Researcher: The target is the phosphorylation site of the PTS HPr component from Lachnospiraceae: MKFRIKLMSAKDAEEFVRIASSYDYDIDLKSGIAYLDAKSLLGVISCGVKREMEVICQDADKTFFNRVKKFAIA

The starting antibody Fv is: VH: QVQLVQSGAEVKKPGASVKVSCKASGYTFTNIPIHWVRQAPGQGLEWMGYIVEDLDYTKYAQNFQDRVTMTRDTSISTAYMELSRLRSDDTAVYYCARDNYEPRLTNIMDYWGQGTTVTVSS VL: DIVMSQSPSSLSASVGDRVTITCKSSQSLSSSRGRYDYLAWYQQKPGKSPKLLIYWADTLESGVPDRFSGSGSGTDFTLTISSLQPEDFATYYCQQLRYDFTFGQGTKLEIK

Predicted starting complex, target first:
Amino acid sequence: MKFRIKLMSAKDAEEFVRIASSYDYDIDLKSGIAYLDAKSLLGVISCGVKREMEVICQDADKTFFNRVKKFAIA
Amino acid sequence: QVQLVQSGAEVKKPGASVKVSCKASGYTFTNIPIHWVRQAPGQGLEWMGYIVEDLDYTKYAQNFQDRVTMTRDTSISTAYMELSRLRSDDTAVYYCARDNYEPRLTNIMDYWGQGTTVTVSS
Amino acid sequence: DIVMSQSPSSLSASVGDRVTITCKSSQSLSSSRGRYDYLAWYQQKPGKSPKLLIYWADTLESGVPDRFSGSGSGTDFTLTISSLQPEDFATYYCQQLRYDFTFGQGTKLEIK
């Protein structure tokens, strides 16, 4: 499953990472050629704020997507 | 050359506060996290928290949450850690460490300050 | 919190020996897609700050002698010194880098 997000603040990043960390499956964030672990708060804050990123994960029932869709972009 | 230079040794009484400084030099980035780590005499390393300098964001380890404050002064490339309500078991060497800023997702403490000895005694 | 457990707590060895130190985490440290493991190894000599040796479990930091190597993945990790030198007598720490950056309790390596 893939969708795009943008985190506009450290608070957005903190919320996103907290939600991502509640899932057992791996969640990647892709920004250009770079990958972030969506469960690494420091990585997401340092490298992922105010950047468009693609979320890559297993989310068969879309529970993760529904919890973070407020950060989703077109 | 990357350097982290910390303030000098401190002797404090229980109940006081201490503020340790960490001056960064040798690189041009302003968005580099600074971690704080302490080590009691004869003990292991204990992570205390970090500050992301240009975002003014802090994260503290749970056992320091209500006593530690991490701040910065960007005009002099300096990070600060303040620990309040000192106890004798806060006697330790306090280190700052730079996170490796790399767009390729690193969380690595690659450069460390020399350490600041804080002694808390009655 | 992720608990890091090192083994042994101390070790006596001679110059030239092959030494292994293990580190276990209470949770997997593998990155998404398994490209990296969020684990670092540090060396600390008395009165000195820690020095980074290895990051991402198996990547040698620049300037570190190639007698040092890291291995393992998931929850089980090993630091190896292939031929111990006099300057290698120190305390060694593992650290998880995934969340809250907790350290192992350390392994003191002493001269026999």

Modeller: However plausible, the structures and binding effects described here are predicted, not measured.

Researcher: The first trial is L:Y99L, numbering sequentially along each chain, with H: for heavy, L: for light and no prefix for the target. This CDR-L3 tyrosine only grazes target K39. What does leucine do?

Modeller: The variant is expected to bind about as well, so the starting design remains the incumbent, our best so far. Leucine makes no lasting contact, which suggests that the ring contributes little.

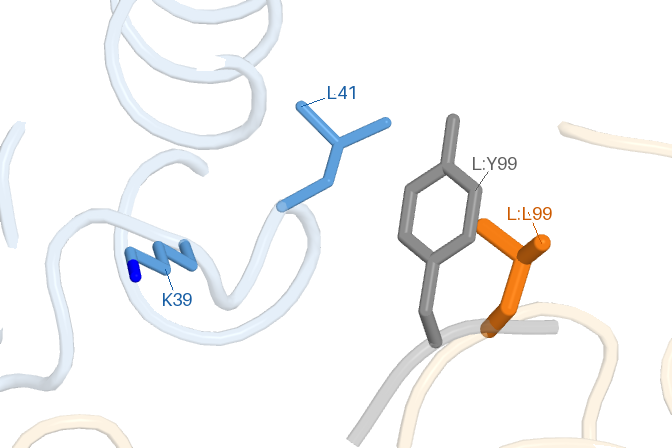
L:Y99L near target K39 and L41, with the old side chain gray, the new one orange and target residues blue. Dashes in these pictures mark polar contacts in a single prediction; some don't hold up in repeat predictions, and the text doesn't count them.

Researcher: What about H:Y57E? This CDR-H2 tyrosine rests against target A10, E14 and I45 and hydrogen-bonds to E14.

Modeller: That is expected to be a weaker binder, and it is dropped. No reliable pose emerges, but glutamate probably gives up the ring's packing while bringing a negative charge close to E14.

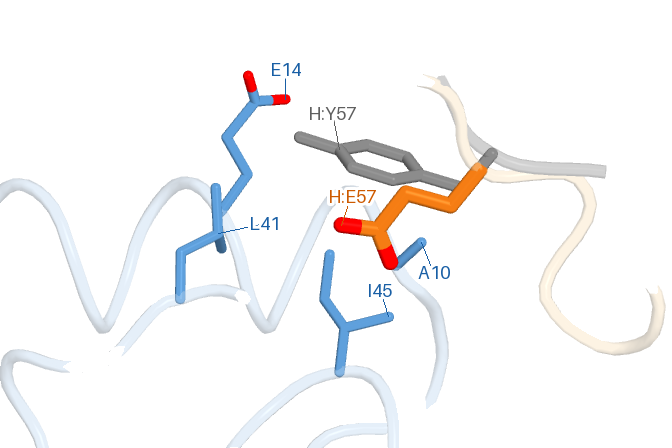
H:Y57E overlaid on the earlier design's pose, with target A10, E14, L41 and I45.

Researcher: In CDR-L1, L:S32 touches target D26 and D28, and hydrogen-bonds to D28 and the I27 backbone. How does L:S32F fare?

Modeller: Predicted binding is essentially unchanged, so serine stays. Phenylalanine lies against D28 and bonds to D26 through its backbone, while L:Y38 gains a hydrogen bond to target D37. The new contacts may offset those lost.

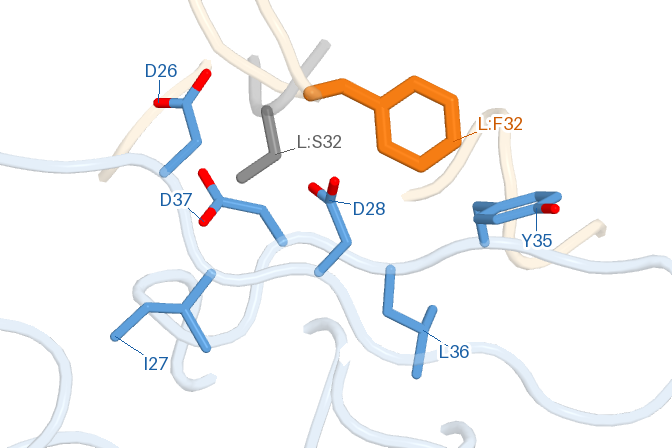
L:S32F beside target D26, I27, D28 and D37.

Researcher: H:Y101G removes a CDR-H3 ring that has no stable contact with the target. Does that matter?

Modeller: It is expected to give a stronger binder, which becomes the incumbent. Glycine just brushes target C47, and H:T106 now meets target G43. That second contact also appears in both neutral variants, so it is unlikely to explain the gain alone. Perhaps the loop settles more easily with less bulk and a freer backbone.

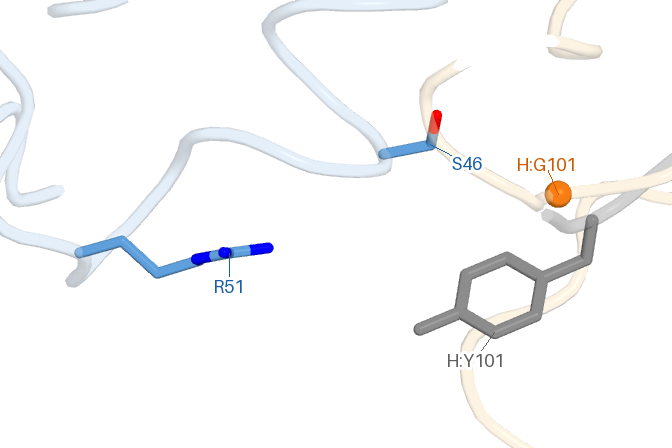
H:Y101G with target S46 and R51.

Researcher: L:R33 in CDR-L1 forms a salt bridge with target D28. What happens with L:R33G?

Modeller: A stronger binder is expected, and the substitution is carried forward. The glycine backbone hydrogen-bonds to target D26, and neighbouring L:S32 comes against target D37. Losing the side chain probably lets the loop fit this acidic surface more closely.

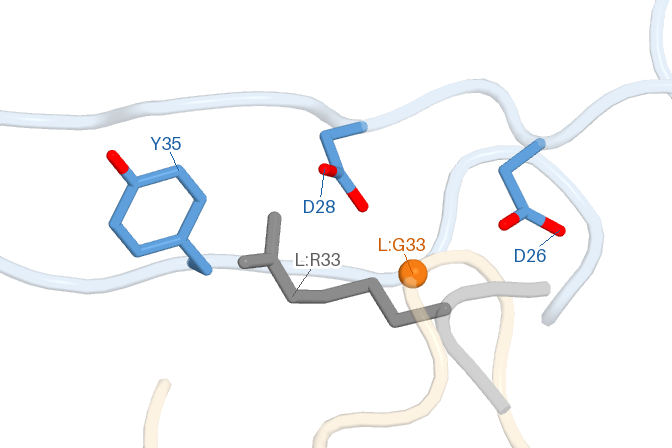
L:R33G with target D26, D28 and Y35.

Researcher: Back in CDR-H2, H:V52 sits against target I45. And if the substitution is H:V52Y?

Modeller: The variant is expected to be a much weaker binder, so valine stays. It cannot be placed on the target with confidence. The likely cause is crowding, with a large ring forced into a space that suits valine.

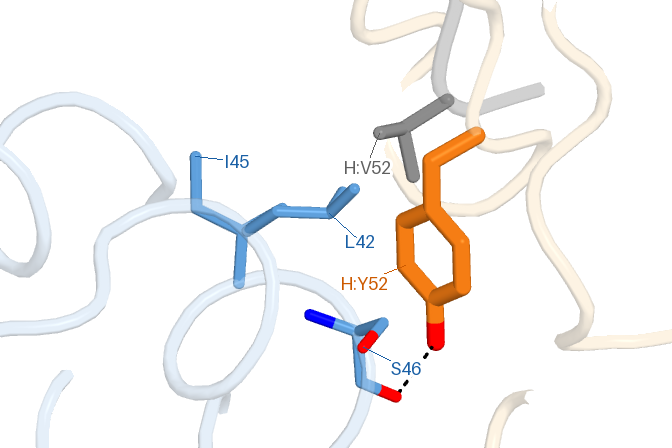
H:V52Y beside target L42, I45 and S46.

Researcher: Its neighbour H:E53 makes no persistent target contact. What does H:E53I do?

Modeller: This one is expected to be a stronger binder and takes over as the incumbent. Isoleucine has no persistent contact either, so the contacts do not explain the result. Removing a negative charge might help against a site with several acidic residues, but that is conjecture.

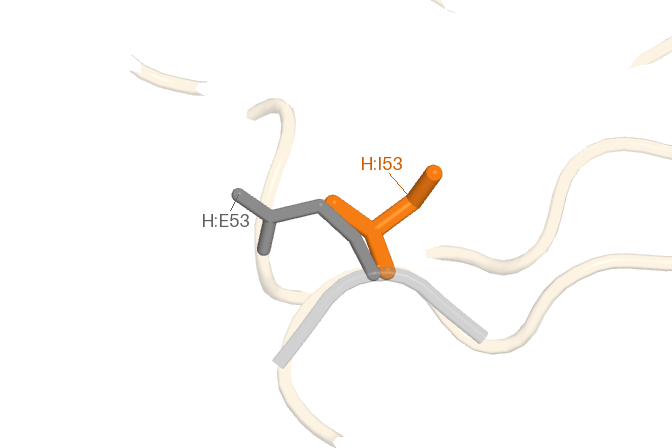
H:E53I, with no target residue near enough to be drawn.

Researcher: In the incumbent, it is L:R35 of CDR-L1 that forms a salt bridge with target D28. How about L:R35L?

Modeller: Expect a much weaker binder; the arginine is retained. Leucine has no steady hold on the target, and the backbone hydrogen bonds from L:S32 to D37 and from L:G33 to D26 disappear. The charge pair seems to anchor the surrounding loop, which a neutral side chain cannot do in the same way.

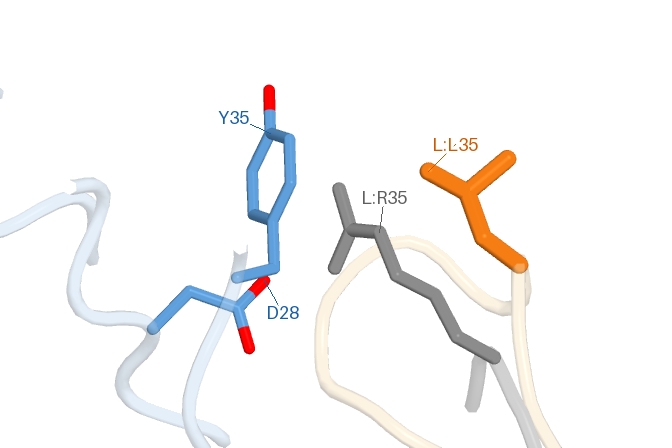
L:R35L with target D28 and Y35.

Researcher: H:Y50W enlarges a CDR-H2 ring that lies against target L42. What is the outcome?

Modeller: It is expected to be a weaker binder, and the incumbent stands. Tryptophan reaches both target L41 and L42, but H:N107 loses its contact with L42, and L:S32 changes hydrogen-bond partners. The larger ring may nudge the target out of its fit with the other loops.

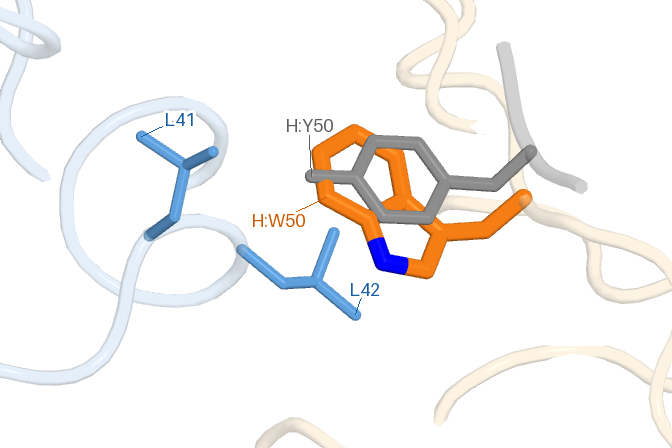
H:Y50W against target L41 and L42.

Researcher: H:L55, also in CDR-H2, touches target I45 and V49. What comes of H:L55V?

Modeller: The expectation is a weaker binder, so leucine is kept. Valine only skims I45 and no longer meets V49. Although still hydrophobic, it appears too short to cover this patch.

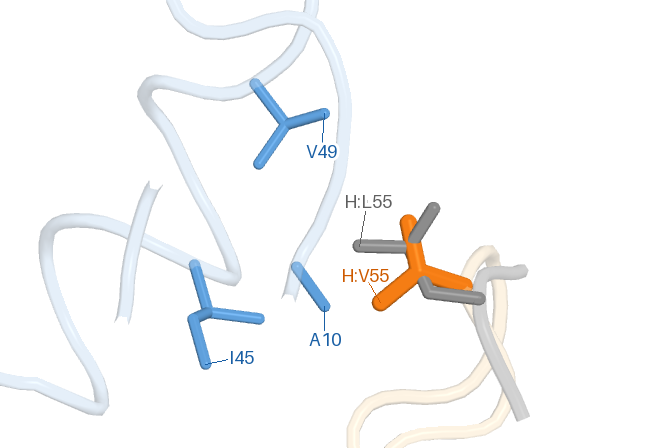
H:L55V with target A10, I45 and V49.

Researcher: In CDR-H3, H:D99 makes only glancing contact with target L42. How does H:D99L compare?

Modeller: It is expected to be a far weaker binder and is set aside. Leucine does settle against L42, but H:N107 loses that contact, and L:S32 loses hydrogen bonds to target I27 and D37. The aspartate may support the shape of CDR-H3, a role that an added hydrophobic contact would not replace.

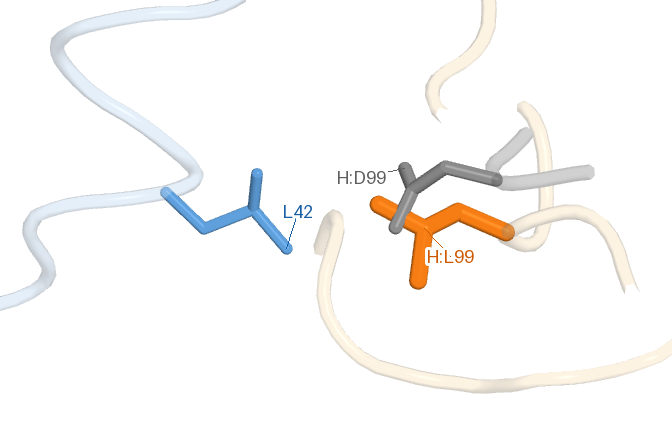
H:D99L beside target L42.

Researcher: Further along that loop, H:T106 rests on target G43. H:T106V swaps its hydroxyl for a methyl group. With what effect?

Modeller: A comparable binder is expected, leaving the incumbent in place. Valine touches both G43 and target L42, while H:N107 loses its L42 contact. Threonine and valine have similar shapes, so the hydroxyl is probably dispensable.

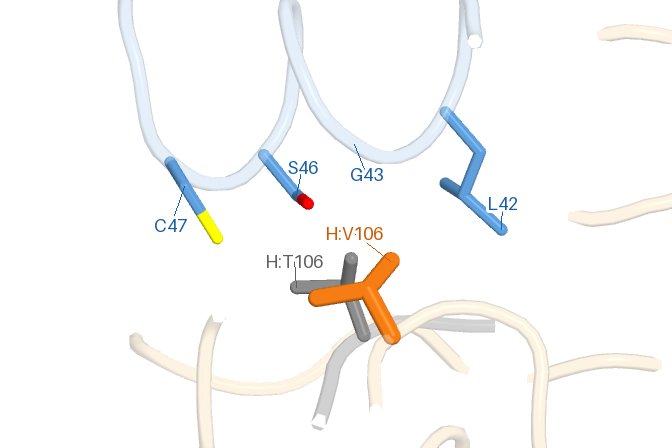
H:T106V with target L42, G43, S46 and C47.

Researcher: This trial repeats H:Y57E on the present incumbent, where the tyrosine still contacts target A10, E14 and I45 and hydrogen-bonds to E14. What happens in this background?

Modeller: Here it is expected to be a much weaker binder, and tyrosine stays. Again there is no trustworthy pose. Lost packing and repulsion from E14 remain the likely reasons.

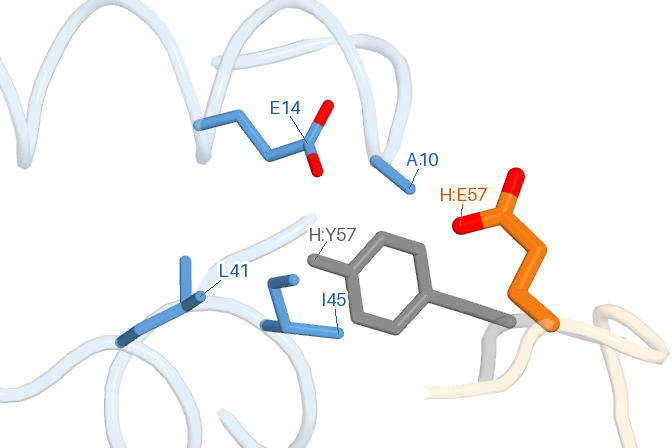
H:Y57E superimposed on the earlier design's pose, near target A10, E14, L41 and I45.

Researcher: H:Y50V puts a small branched side chain where the tyrosine meets target L42. How does that do?

Modeller: A far weaker binder is expected, so it is not kept. Its pose is uncertain, but valine probably leaves a gap over L42. Together with the tryptophan result, this suggests that tyrosine is close to the size this spot accommodates.

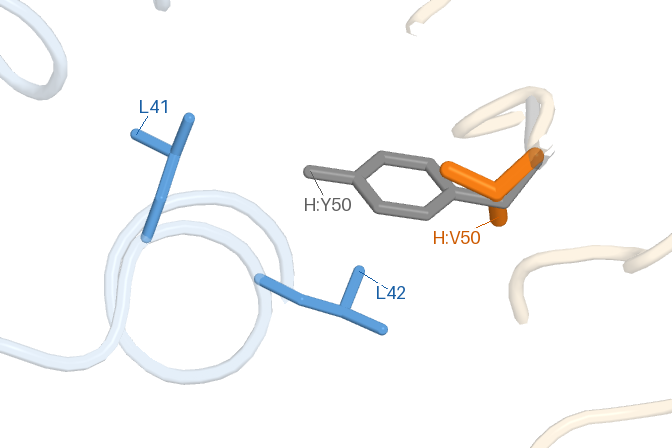
H:Y50V overlaid on the earlier design's pose, with target L41 and L42.

Researcher: L:G33 hydrogen-bonds to target D26 through its backbone. What about L:G33Y?

Modeller: That is expected to be a much weaker binder, and glycine remains. Tyrosine leans on target D28, but this position's bond to D26 goes, as does the packing of H:T106 on G43 and H:N107 on L42. As with arginine, a bulky side chain here seems to hinder a close fit.

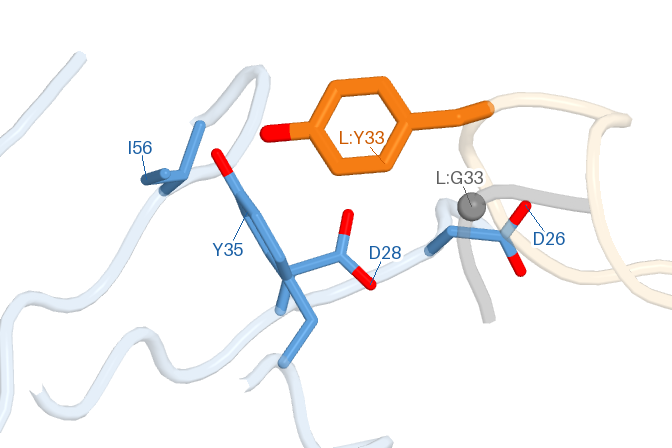
L:G33Y with target D26, D28, Y35 and I56.

Researcher: L:Y99 in CDR-L3 now has no regular contact with the target. What does L:Y99D bring?

Modeller: It is expected to be a stronger binder and becomes the incumbent. Aspartate makes no regular contact itself, though L:Y38 now rests against target D37. Since leucine made little difference here, charge may matter more than removing the ring, perhaps through a distant attraction to target K39. The contacts do not establish that.

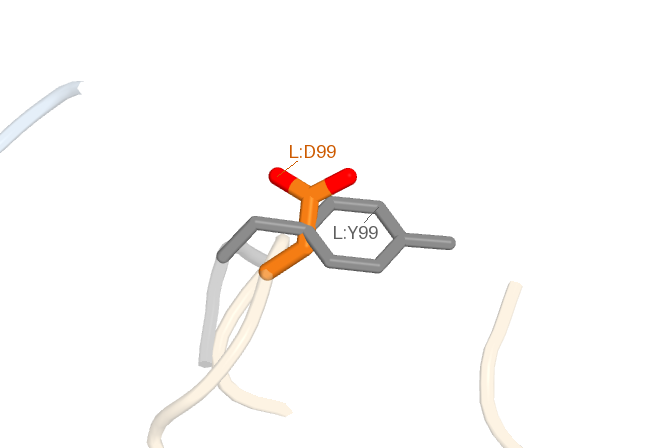
L:Y99D, with no target residue close enough to be shown.

Researcher: Which design comes out best overall?

Modeller: The one carrying H:E53I, H:Y101G, L:R33G and L:Y99D. It is expected to be a much stronger binder than the start, and its interface is predicted with confidence. Its sequence is: VH: QVQLVQSGAEVKKPGASVKVSCKASGYTFTNIPIHWVRQAPGQGLEWMGYIVIDLDYTKYAQNFQDRVTMTRDTSISTAYMELSRLRSDDTAVYYCARDNGEPRLTNIMDYWGQGTTVTVSS VL: DIVMSQSPSSLSASVGDRVTITCKSSQSLSSSGGRYDYLAWYQQKPGKSPKLLIYWADTLESGVPDRFSGSGSGTDFTLTISSLQPEDFATYYCQQLRDDFTFGQGTKLEIK

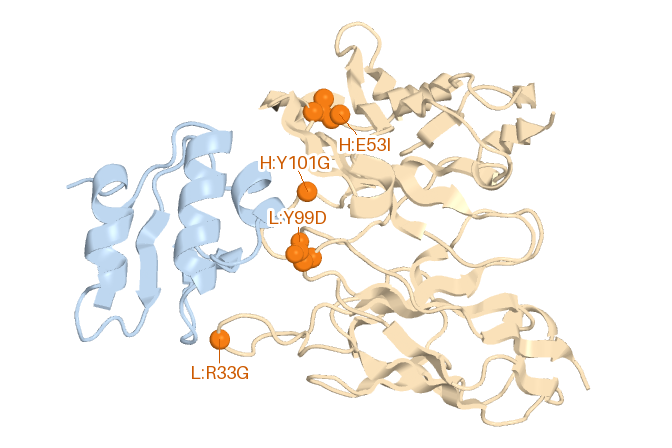
The whole final complex, with the target pale blue, the binder pale orange and the side chains that differ from the start as orange spheres.

Researcher: So what does this target want from a binder?

Modeller: The predictions favor closely sized hydrophobic and aromatic side chains on and beside the target's helices: H:Y50 on L42, H:V52 on I45, H:L55 on V49, and H:Y57 across A10, E14 and I45, with a hydrogen bond to E14. At the acidic patch, they favor a positive L:R35 paired with D28 and a glycine at L:33 whose backbone reaches D26.

Among positions with little direct contact, they prefer H:I53, H:D99, H:G101 and L:D99, for less certain reasons. They argue against glutamate at H:57, bulk at H:52 or L:33, a shorter side chain at H:55, resizing H:Y50, and trading the charge of L:R35 or H:D99 for leucine.